Side-chain swaps in an antibody against a DUF7673 protein

The target was a DUF7673 domain-containing protein from Gammaproteobacteria, possibly a single domain of it: MEIIINHRELAASTCIPESMKETLAVALQYCLKVAVSQDTSGARVVAQGLLSAYNGQRFQFNVSDLALLDAVLCENLLDVFRLRHLGREPHMLILNGGAVFEHLALVWGLEGQRGES

The starting antibody Fv, with its heavy chain (HC) and light chain (LC) each numbered sequentially, was: VH: QVQLVQSGAEVKKPGSSVKVSCKASGGSLINHEVGWVRQAPGQGLEWVGSVIFYFEAANYARKFQGRVTITADKSSNIAYMELTSLRFEDTAVYYCARTRDSDDDDLVIRNYVAFGVWGQGTTVTVSS VL: QSALTQPPSASGSPGQSVTISCTGTYNDVEDIDYVSWYQQHAGKVPKLMIFETNKRPSGVPDRFSGSKSGNTASLTVSGLQAEDEADYYCSSLDWSKETLVFGGGTKLTVL

Backbone model:
Amino acid sequence: MEIIINHRELAASTCIPESMKETLAVALQYCLKVAVSQDTSGARVVAQGLLSAYNGQRFQFNVSDLALLDAVLCENLLDVFRLRHLGREPHMLILNGGAVFEHLALVWGLEGQRGES
Amino acid sequence: QVQLVQSGAEVKKPGSSVKVSCKASGGSLINHEVGWVRQAPGQGLEWVGSVIFYFEAANYARKFQGRVTITADKSSNIAYMELTSLRFEDTAVYYCARTRDSDDDDLVIRNYVAFGVWGQGTTVTVSS
Amino acid sequence: QSALTQPPSASGSPGQSVTISCTGTYNDVEDIDYVSWYQQHAGKVPKLMIFETNKRPSGVPDRFSGSKSGNTASLTVSGLQAEDEADYYCSSLDWSKETLVFGGGTKLTVL
């Protein structure tokens, strides 16, 4: 599958410190790769986290589910949440990002769920 | 060696529709974007739209929105482009094109689009 | 109309270098995004010559090179040969519209 990241939108952000821009972009890419390519409970938790950052009204995330993730995956998901904190919705950084995230919602069946505990 | 084979030439009347197919052989489309690019006689290349196969996510040039539908049949390895309400100015060769291969086998994350494999083109002629 | 501007023609003699420009037409001074270059001989399908602004696919001669500065990308063909006579198109993403754009094309003539 092919995902195209808008690096120029990230580079132009005034809300994201320059030192963090690459780290946050890599974290978004890593989480997306896991959520679309794996069929694990960790991938499901990451998909819920991504979707909550995409649309918090439709998708809620159970913070205690972070304990289900290995350290690397957890750190990357936390960076996606940091991206959202800094004012960037993750789907806005992706070509056809709305469609990509709606596909994640469909594949994982996560509409209106808070994730696994 | 991936090849893209398109459906044959079509002669259509104004107001009708055309649907062009693009089948890949020798490789898969699942991990790729397929774009549709047309070329009117004596003119340059014009992007019509694309579909990202895995997500079945399509986007279109604004001038075609409302008249074009681009779809992916993931199981058959075929892309389709349907253009409705045909006009004389839609007379062109329509190419399908797939993005180039990457170093990754699973997921490709890019910051650019590059069409490395092209179909032979399908001539669509709109005439009365 | 294209958001990428190319000169309609370019020419050179065998052995010379020719540079074809591709300039973003947006009013703001944003840098041009990553660019792909395509070669199309008369009656043939397009061929990818450069991707990611300055990278060559396998099988493309190293006399084809790409670069960018500001809102202009450039394709340089060094050691010009008769077979380089073709139309050349640049292409890039327009992120504001979520669309792909082709330049108007440049006809390269080898004299």

All structures and binding effects here are computed predictions, and none has been tested by experiment.

The first trial combined HC H32G with LC W95I. The histidine only grazed target E2, whereas the tryptophan lay across target I4, I5, N6 and L95. The variant scored far below the starting design and could not be placed reliably on the target. Isoleucine may have been too small to cover that largely nonpolar patch, though glycine could also have loosened the HC loop.

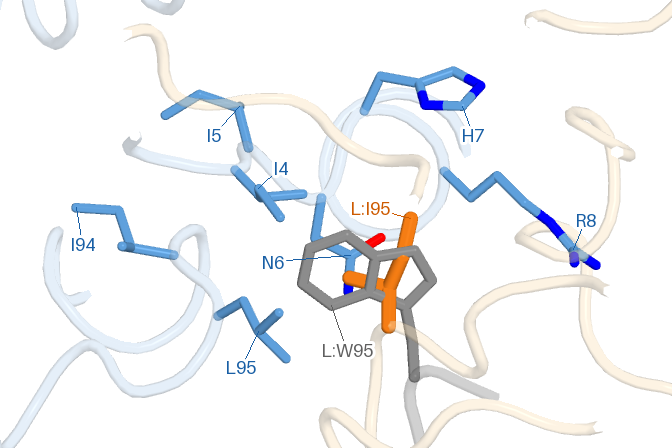
LC W95I near target I4, I5, N6 and L95, with the old side chain gray, the new one orange and target residues blue. In every panel, a dashed line is a polar contact in that particular model; the description keeps to bonds found in a majority of the models.

Trial 2 paired HC Y54K with LC I32E. The tyrosine touched target M1, V36 and H103 and hydrogen-bonded to the V36 backbone; the isoleucine brushed target R8. This design ranked lower than the start, and its binding position was uncertain. A long, charged lysine may have been ill suited to the company of methionine and valine, but its effect could not be separated from the glutamate's.

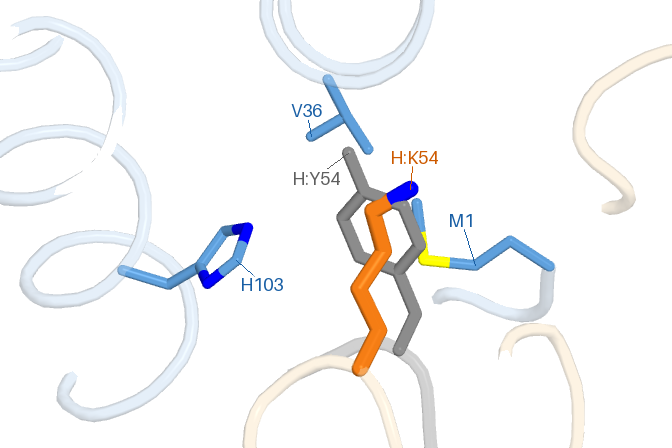
HC Y54K with target M1, V36 and H103.

Next came HC H32Y and HC E33I. H32 made its marginal contact with target E2, while E33 formed a backbone hydrogen bond to E2 and put its own negative charge nearby. The pair was predicted to bind more tightly and became the current lead. Y32 still only grazed E2, but I33 kept the hydrogen bond and settled against target E2 and I4. HC N31 gained a backbone bond with E2, HC V113 reached target I4, and LC W95 reached target I94. Relief of charge repulsion was a plausible reason, although neither swap was tested alone.

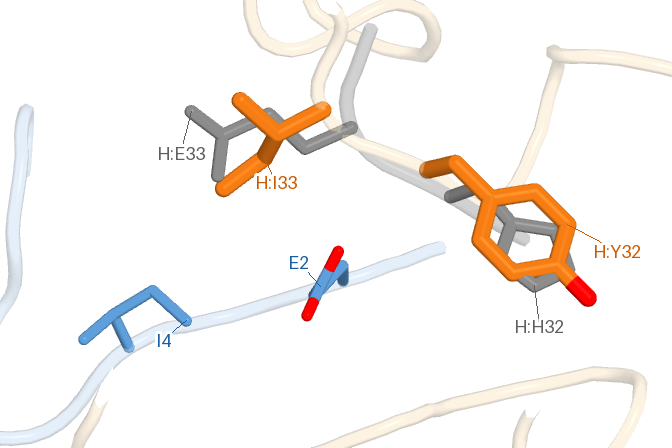
HC E33I and H32Y beside target E2 and I4.

Trial 4 made HC E56G and LC K97E, at positions with no lasting hold on the target. It scored about level with the current lead, which was retained. Neither new residue engaged the target, consistent with the neutral result, and LC D33 no longer rested against target R8.

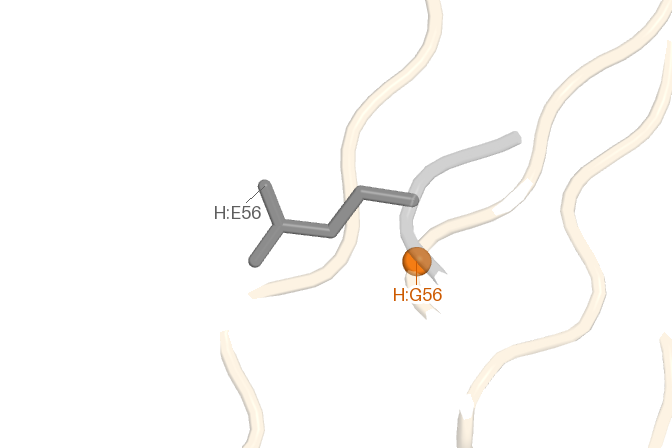
HC E56G, with no target residue close enough to be drawn.

In trial 5, HC Y54S was joined by LC K97E. Y54 now lay against target M1 and H103, and K97 still had no steady partner. The variant scored far above the current lead and replaced it, carrying both swaps forward. S54 touched target V36, and neighboring HC F55 gained target L32, L104 and a backbone hydrogen bond with H103. In exchange, HC I33 lost its bond to target E2, and HC D106 and L107 let go of target M1. LC E97 remained unengaged. A small residue at HC 54 may have let F55 sit deeper among the target's helices, as lysine would not have, though the serine was never tested in isolation.

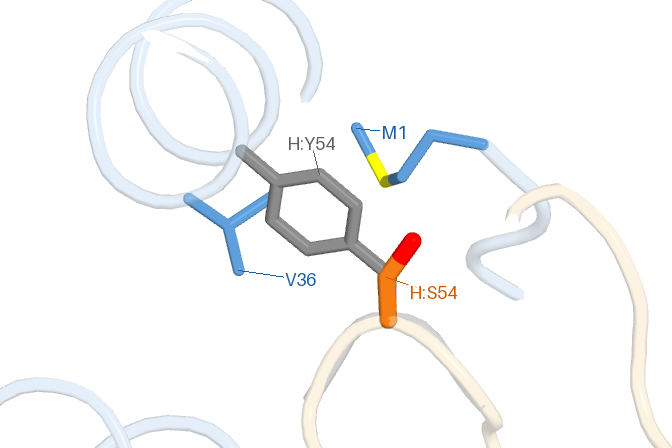
HC Y54S next to target M1 and V36.

Trial 6 tried HC F55Y with LC E98R. The phenylalanine was surrounded by target M1, I3, L32, V36, V100, H103 and L104. The glutamate rested on target L95 and hydrogen-bonded to the backbone of target N96. The design ranked far lower than the current lead, with no dependable binding arrangement. Burying a hydroxyl in that greasy pocket could have been costly, as could replacing a hydrogen-bond acceptor with arginine.

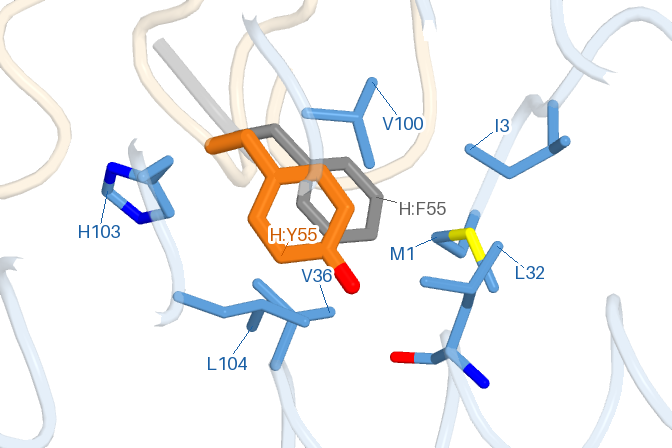
HC F55Y among target M1, I3, L32, V36, V100, H103 and L104.

HC I33Y and HC F55L followed, changing the residue against target E2 and I4 and the ring in the pocket. Predicted binding was much weaker, and the antibody shifted on the target. Y33 touched target I4 and L95 and hydrogen-bonded with E2 and N96. L55 kept target M1, V100 and H103 but lost I3, L32, V36 and L104, while HC S54 and E56 also lost their contacts. Leucine probably underfilled the pocket, and the bulky tyrosine may have contributed to the shift.

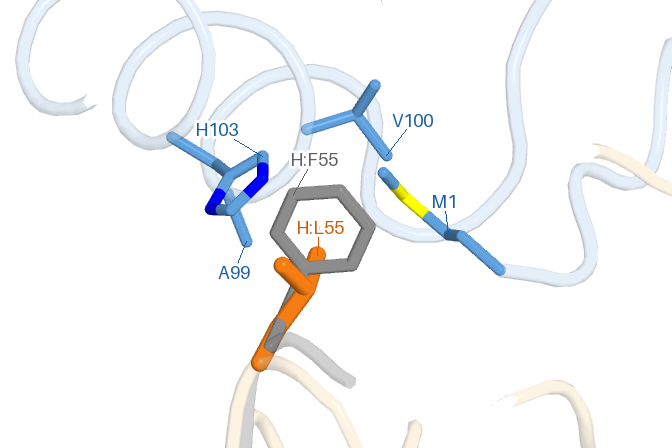
HC F55L with target M1, A99, V100 and H103.

Trial 8 combined HC A57I and LC D31K. The alanine sat against target A99 and V100 with a backbone hydrogen bond to N96, and the aspartate had a backbone bond to target R8. The variant fell far below the current lead. I57 added target H103 but lost the N96 bond, HC F55 slipped off target I3 and L32, and HC S54 left target V36. LC K31 kept its bond. The larger isoleucine may have propped the loop away from the pocket, while lysine brought a like charge toward R8.

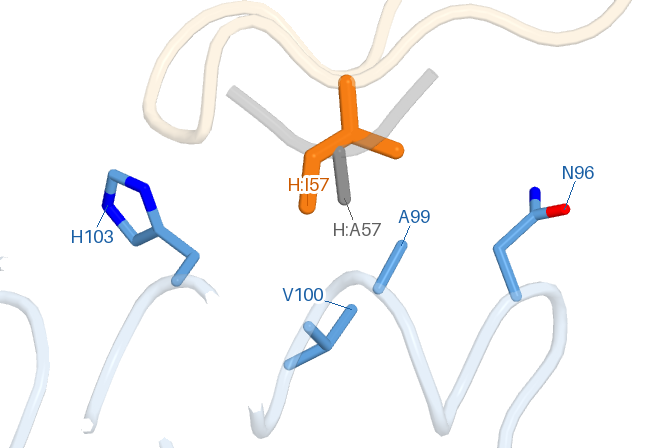
HC A57I near target N96, A99, V100 and H103.

Trial 9 introduced HC N31S and HC D106S. N31 touched target M1 and hydrogen-bonded to the backbones of M1 and E2. D106 formed a salt bridge with target K33 and a backbone bond with target Q29. The ranking was essentially unchanged, so the current lead stayed. S31 preserved only the E2 bond, and S106 had no steady contact. The lost interactions apparently added little, perhaps because water could replace the polar ones.

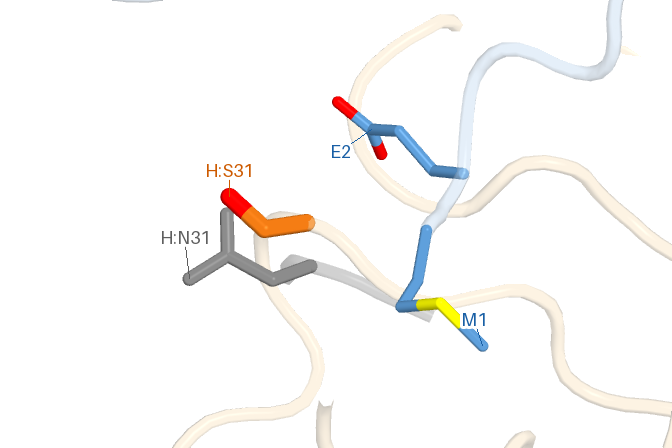
HC N31S beside target M1 and E2.

Trial 10 paired HC T99H with HC D106Q. The threonine only skimmed target E2, and the aspartate held target Q29 and K33. This variant was predicted to bind more weakly than the current lead. H99 pressed against E2, Q106 made no lasting contact, and HC N31 lost its bond to target M1. Similar losses had been tolerated in trial 9, which hinted at crowding by the histidine without establishing it.

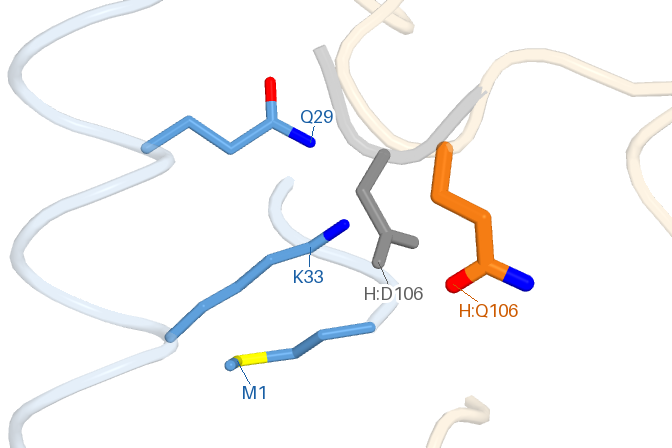
HC D106Q with target M1, Q29 and K33.

In trial 11, HC F55L came with LC D31N, altering the pocket residue and the aspartate bonded to target R8. The design ranked far lower than the current lead. L55 touched target M1, A99, V100 and H103 but again missed I3, L32, V36 and L104, and LC N31 only brushed R8. Contacts around target M1 and E2 were reshuffled, and HC S54 left target V36. The repeated pattern suggested that the pocket needed a full ring, though removing a negative charge near R8 may also have mattered.

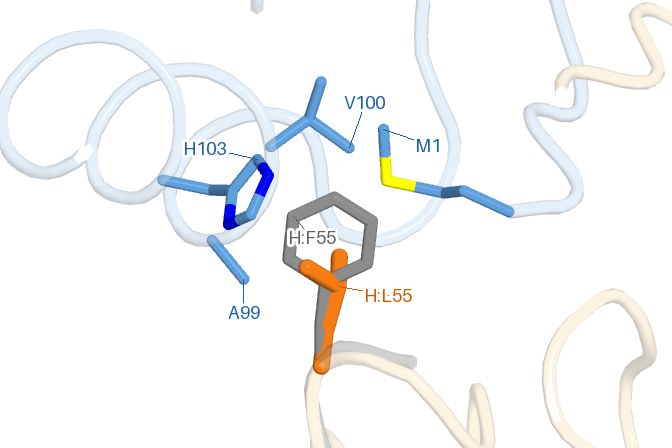
HC F55L alongside target M1, A99, V100 and H103.

Trial 12 made HC I33N and HC I109W. I33 lay against target E2 and I4, and I109 against target I5, A25 and V26. The pair scored on a par with the current lead and was not adopted. N33 hydrogen-bonded to both the side chain and backbone of E2. W109 kept I5 and A25, lost V26 and gained a backbone bond with target Q29. The new bonds may have offset the lost nonpolar contacts, and there seemed to be room for a large ring at HC 109.

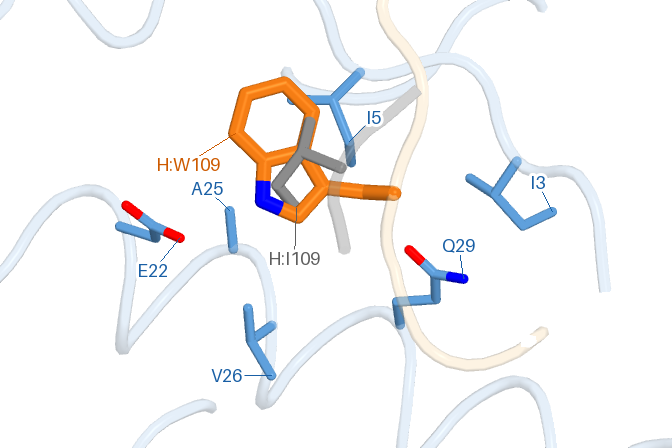
HC I109W near target I3, I5, A25, V26 and Q29.

HC T99N and LC D33T made up trial 13. T99 had only its glancing contact with target E2, while D33 hydrogen-bonded to target H7 and formed a salt bridge with target R8. The variant scored far below the current lead and had no well-defined position on the target. Threonine could not supply the charge that paired with R8, although asparagine might also have disturbed the base of the long HC loop.

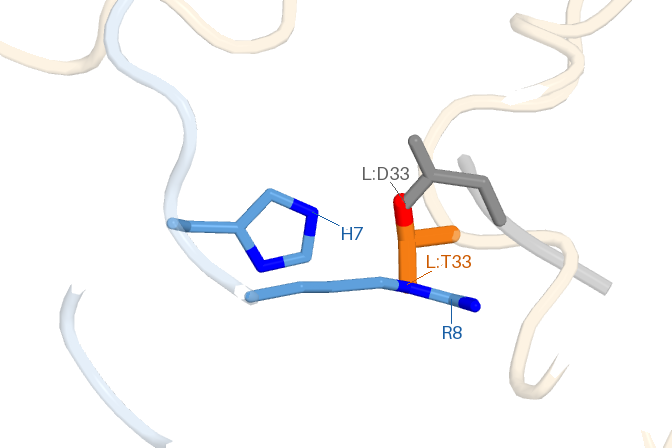
LC D33T with target H7 and R8.

Trial 14 changed two neighbors, HC L107V and HC V108S. The leucine touched target V26, and the valine made a backbone hydrogen bond with target Q29. Binding was predicted to be much weaker than for the current lead. V107 instead met target K33, while S108 touched target E2 and paired its backbone with M1 and I3. The smaller side chains may have let the loop slide off the helix carrying V26 and Q29, and the new bonds evidently did not compensate.

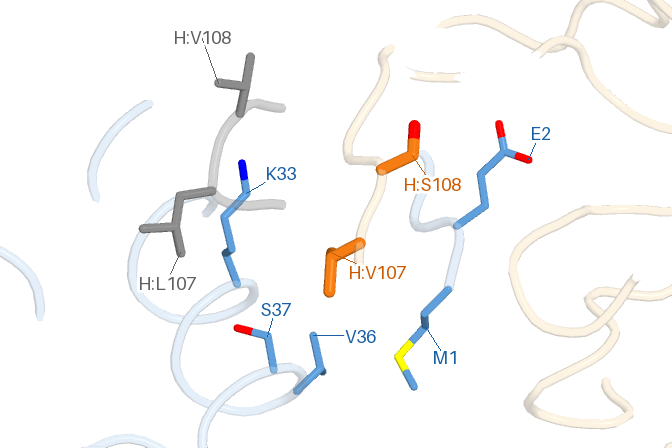
HC L107V and V108S near target M1, E2, K33, V36 and S37.

Trial 15 combined HC R110T and HC V113G. The arginine formed a salt bridge with target E2, lay along target I4 and paired its backbone with I5; the valine also covered I4. The design ranked far lower, and the model could not settle on a complex. Together the swaps removed the charge opposite E2 and much of the cover over I4, probably weakening the grip on the target's N-terminal stretch.

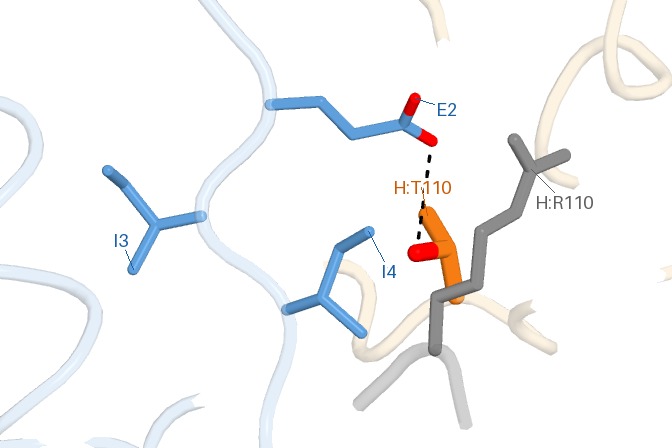
HC R110T beside target E2, I3 and I4.

Trial 16 tried HC I33T with LC E98Y. The isoleucine contacted target E2 and I4, and the glutamate held target L95 and the N96 backbone. The variant scored well below the current lead, by a large margin. T33 hydrogen-bonded to E2 but lost I4. Y98 stayed on L95 and bonded to the backbone of target M92 instead, while HC I109 gained target Q29. Since asparagine had been tolerated at HC 33, losing the N96 bond may have mattered, but the contacts did not clearly explain so large a drop.

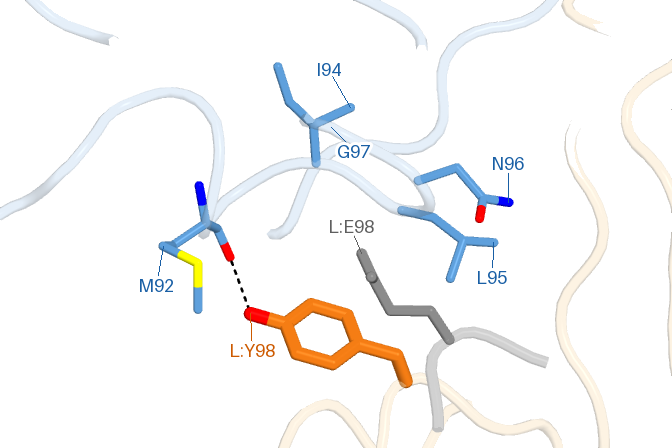
LC E98Y near target M92, I94, L95, N96 and G97.

Trial 17 paired HC Y112W with LC D33S. The tyrosine made only slight contact with target I4, whereas the aspartate engaged target H7 and R8. This design ranked far lower than the current lead, and its placement was unreliable. As with threonine, serine at LC 33 gave up the charge facing R8, though the larger tryptophan could also have crowded the interface.

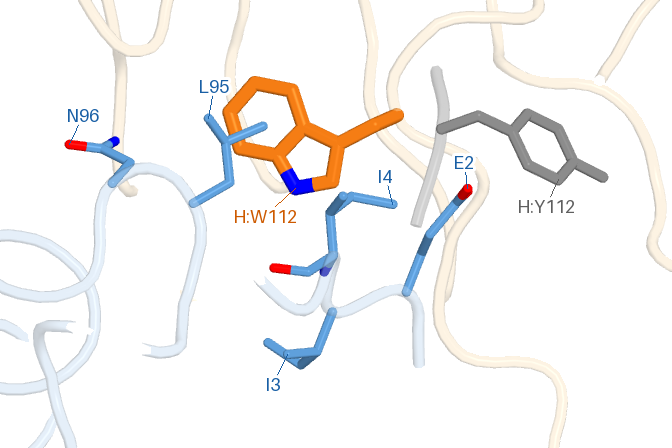
HC Y112W with target E2, I3, I4, L95 and N96.

The best design overall came from trial 5 and carried HC H32Y, E33I and Y54S together with LC K97E. It ranked far higher than the start, with a confidently modeled interface.

Its sequence was: VH: QVQLVQSGAEVKKPGSSVKVSCKASGGSLINYIVGWVRQAPGQGLEWVGSVIFSFEAANYARKFQGRVTITADKSSNIAYMELTSLRFEDTAVYYCARTRDSDDDDLVIRNYVAFGVWGQGTTVTVSS VL: QSALTQPPSASGSPGQSVTISCTGTYNDVEDIDYVSWYQQHAGKVPKLMIFETNKRPSGVPDRFSGSKSGNTASLTVSGLQAEDEADYYCSSLDWSEETLVFGGGTKLTVL

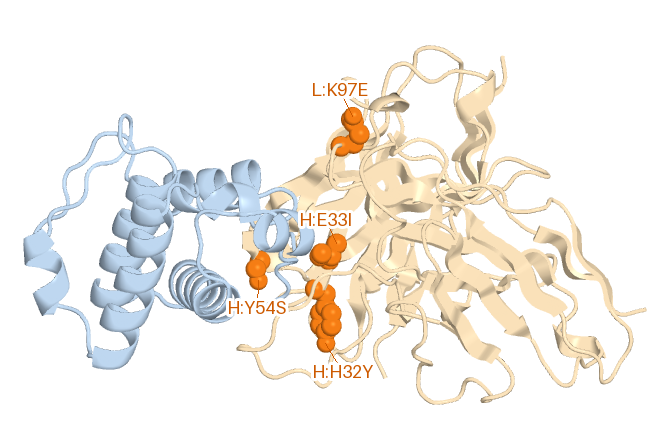
The whole final complex, with the target pale blue, the binder pale orange and side chains that differ from the start as orange spheres.

With the caveat that swaps always came in pairs, the predictions favor phenylalanine at HC 55, filling the pocket lined by target I3, L32, V36, V100 and L104, flanked by small residues at HC 54 and 57. Along the target's N-terminal stretch, they favor arginine at HC 110 opposite E2, an uncharged isoleucine or asparagine at HC 33, and nonpolar cover for I4 and I5 from HC V113, HC I109 and LC W95. They also favor keeping HC L107 and V108 against the helix, acidic LC residues around target R8, especially D33, and LC E98 at the target N96 backbone. HC N31 and D106 appear more forgiving. The changes to avoid are a smaller or hydroxyl-bearing residue in the pocket, extra bulk beside it, and like charges near target E2 or R8.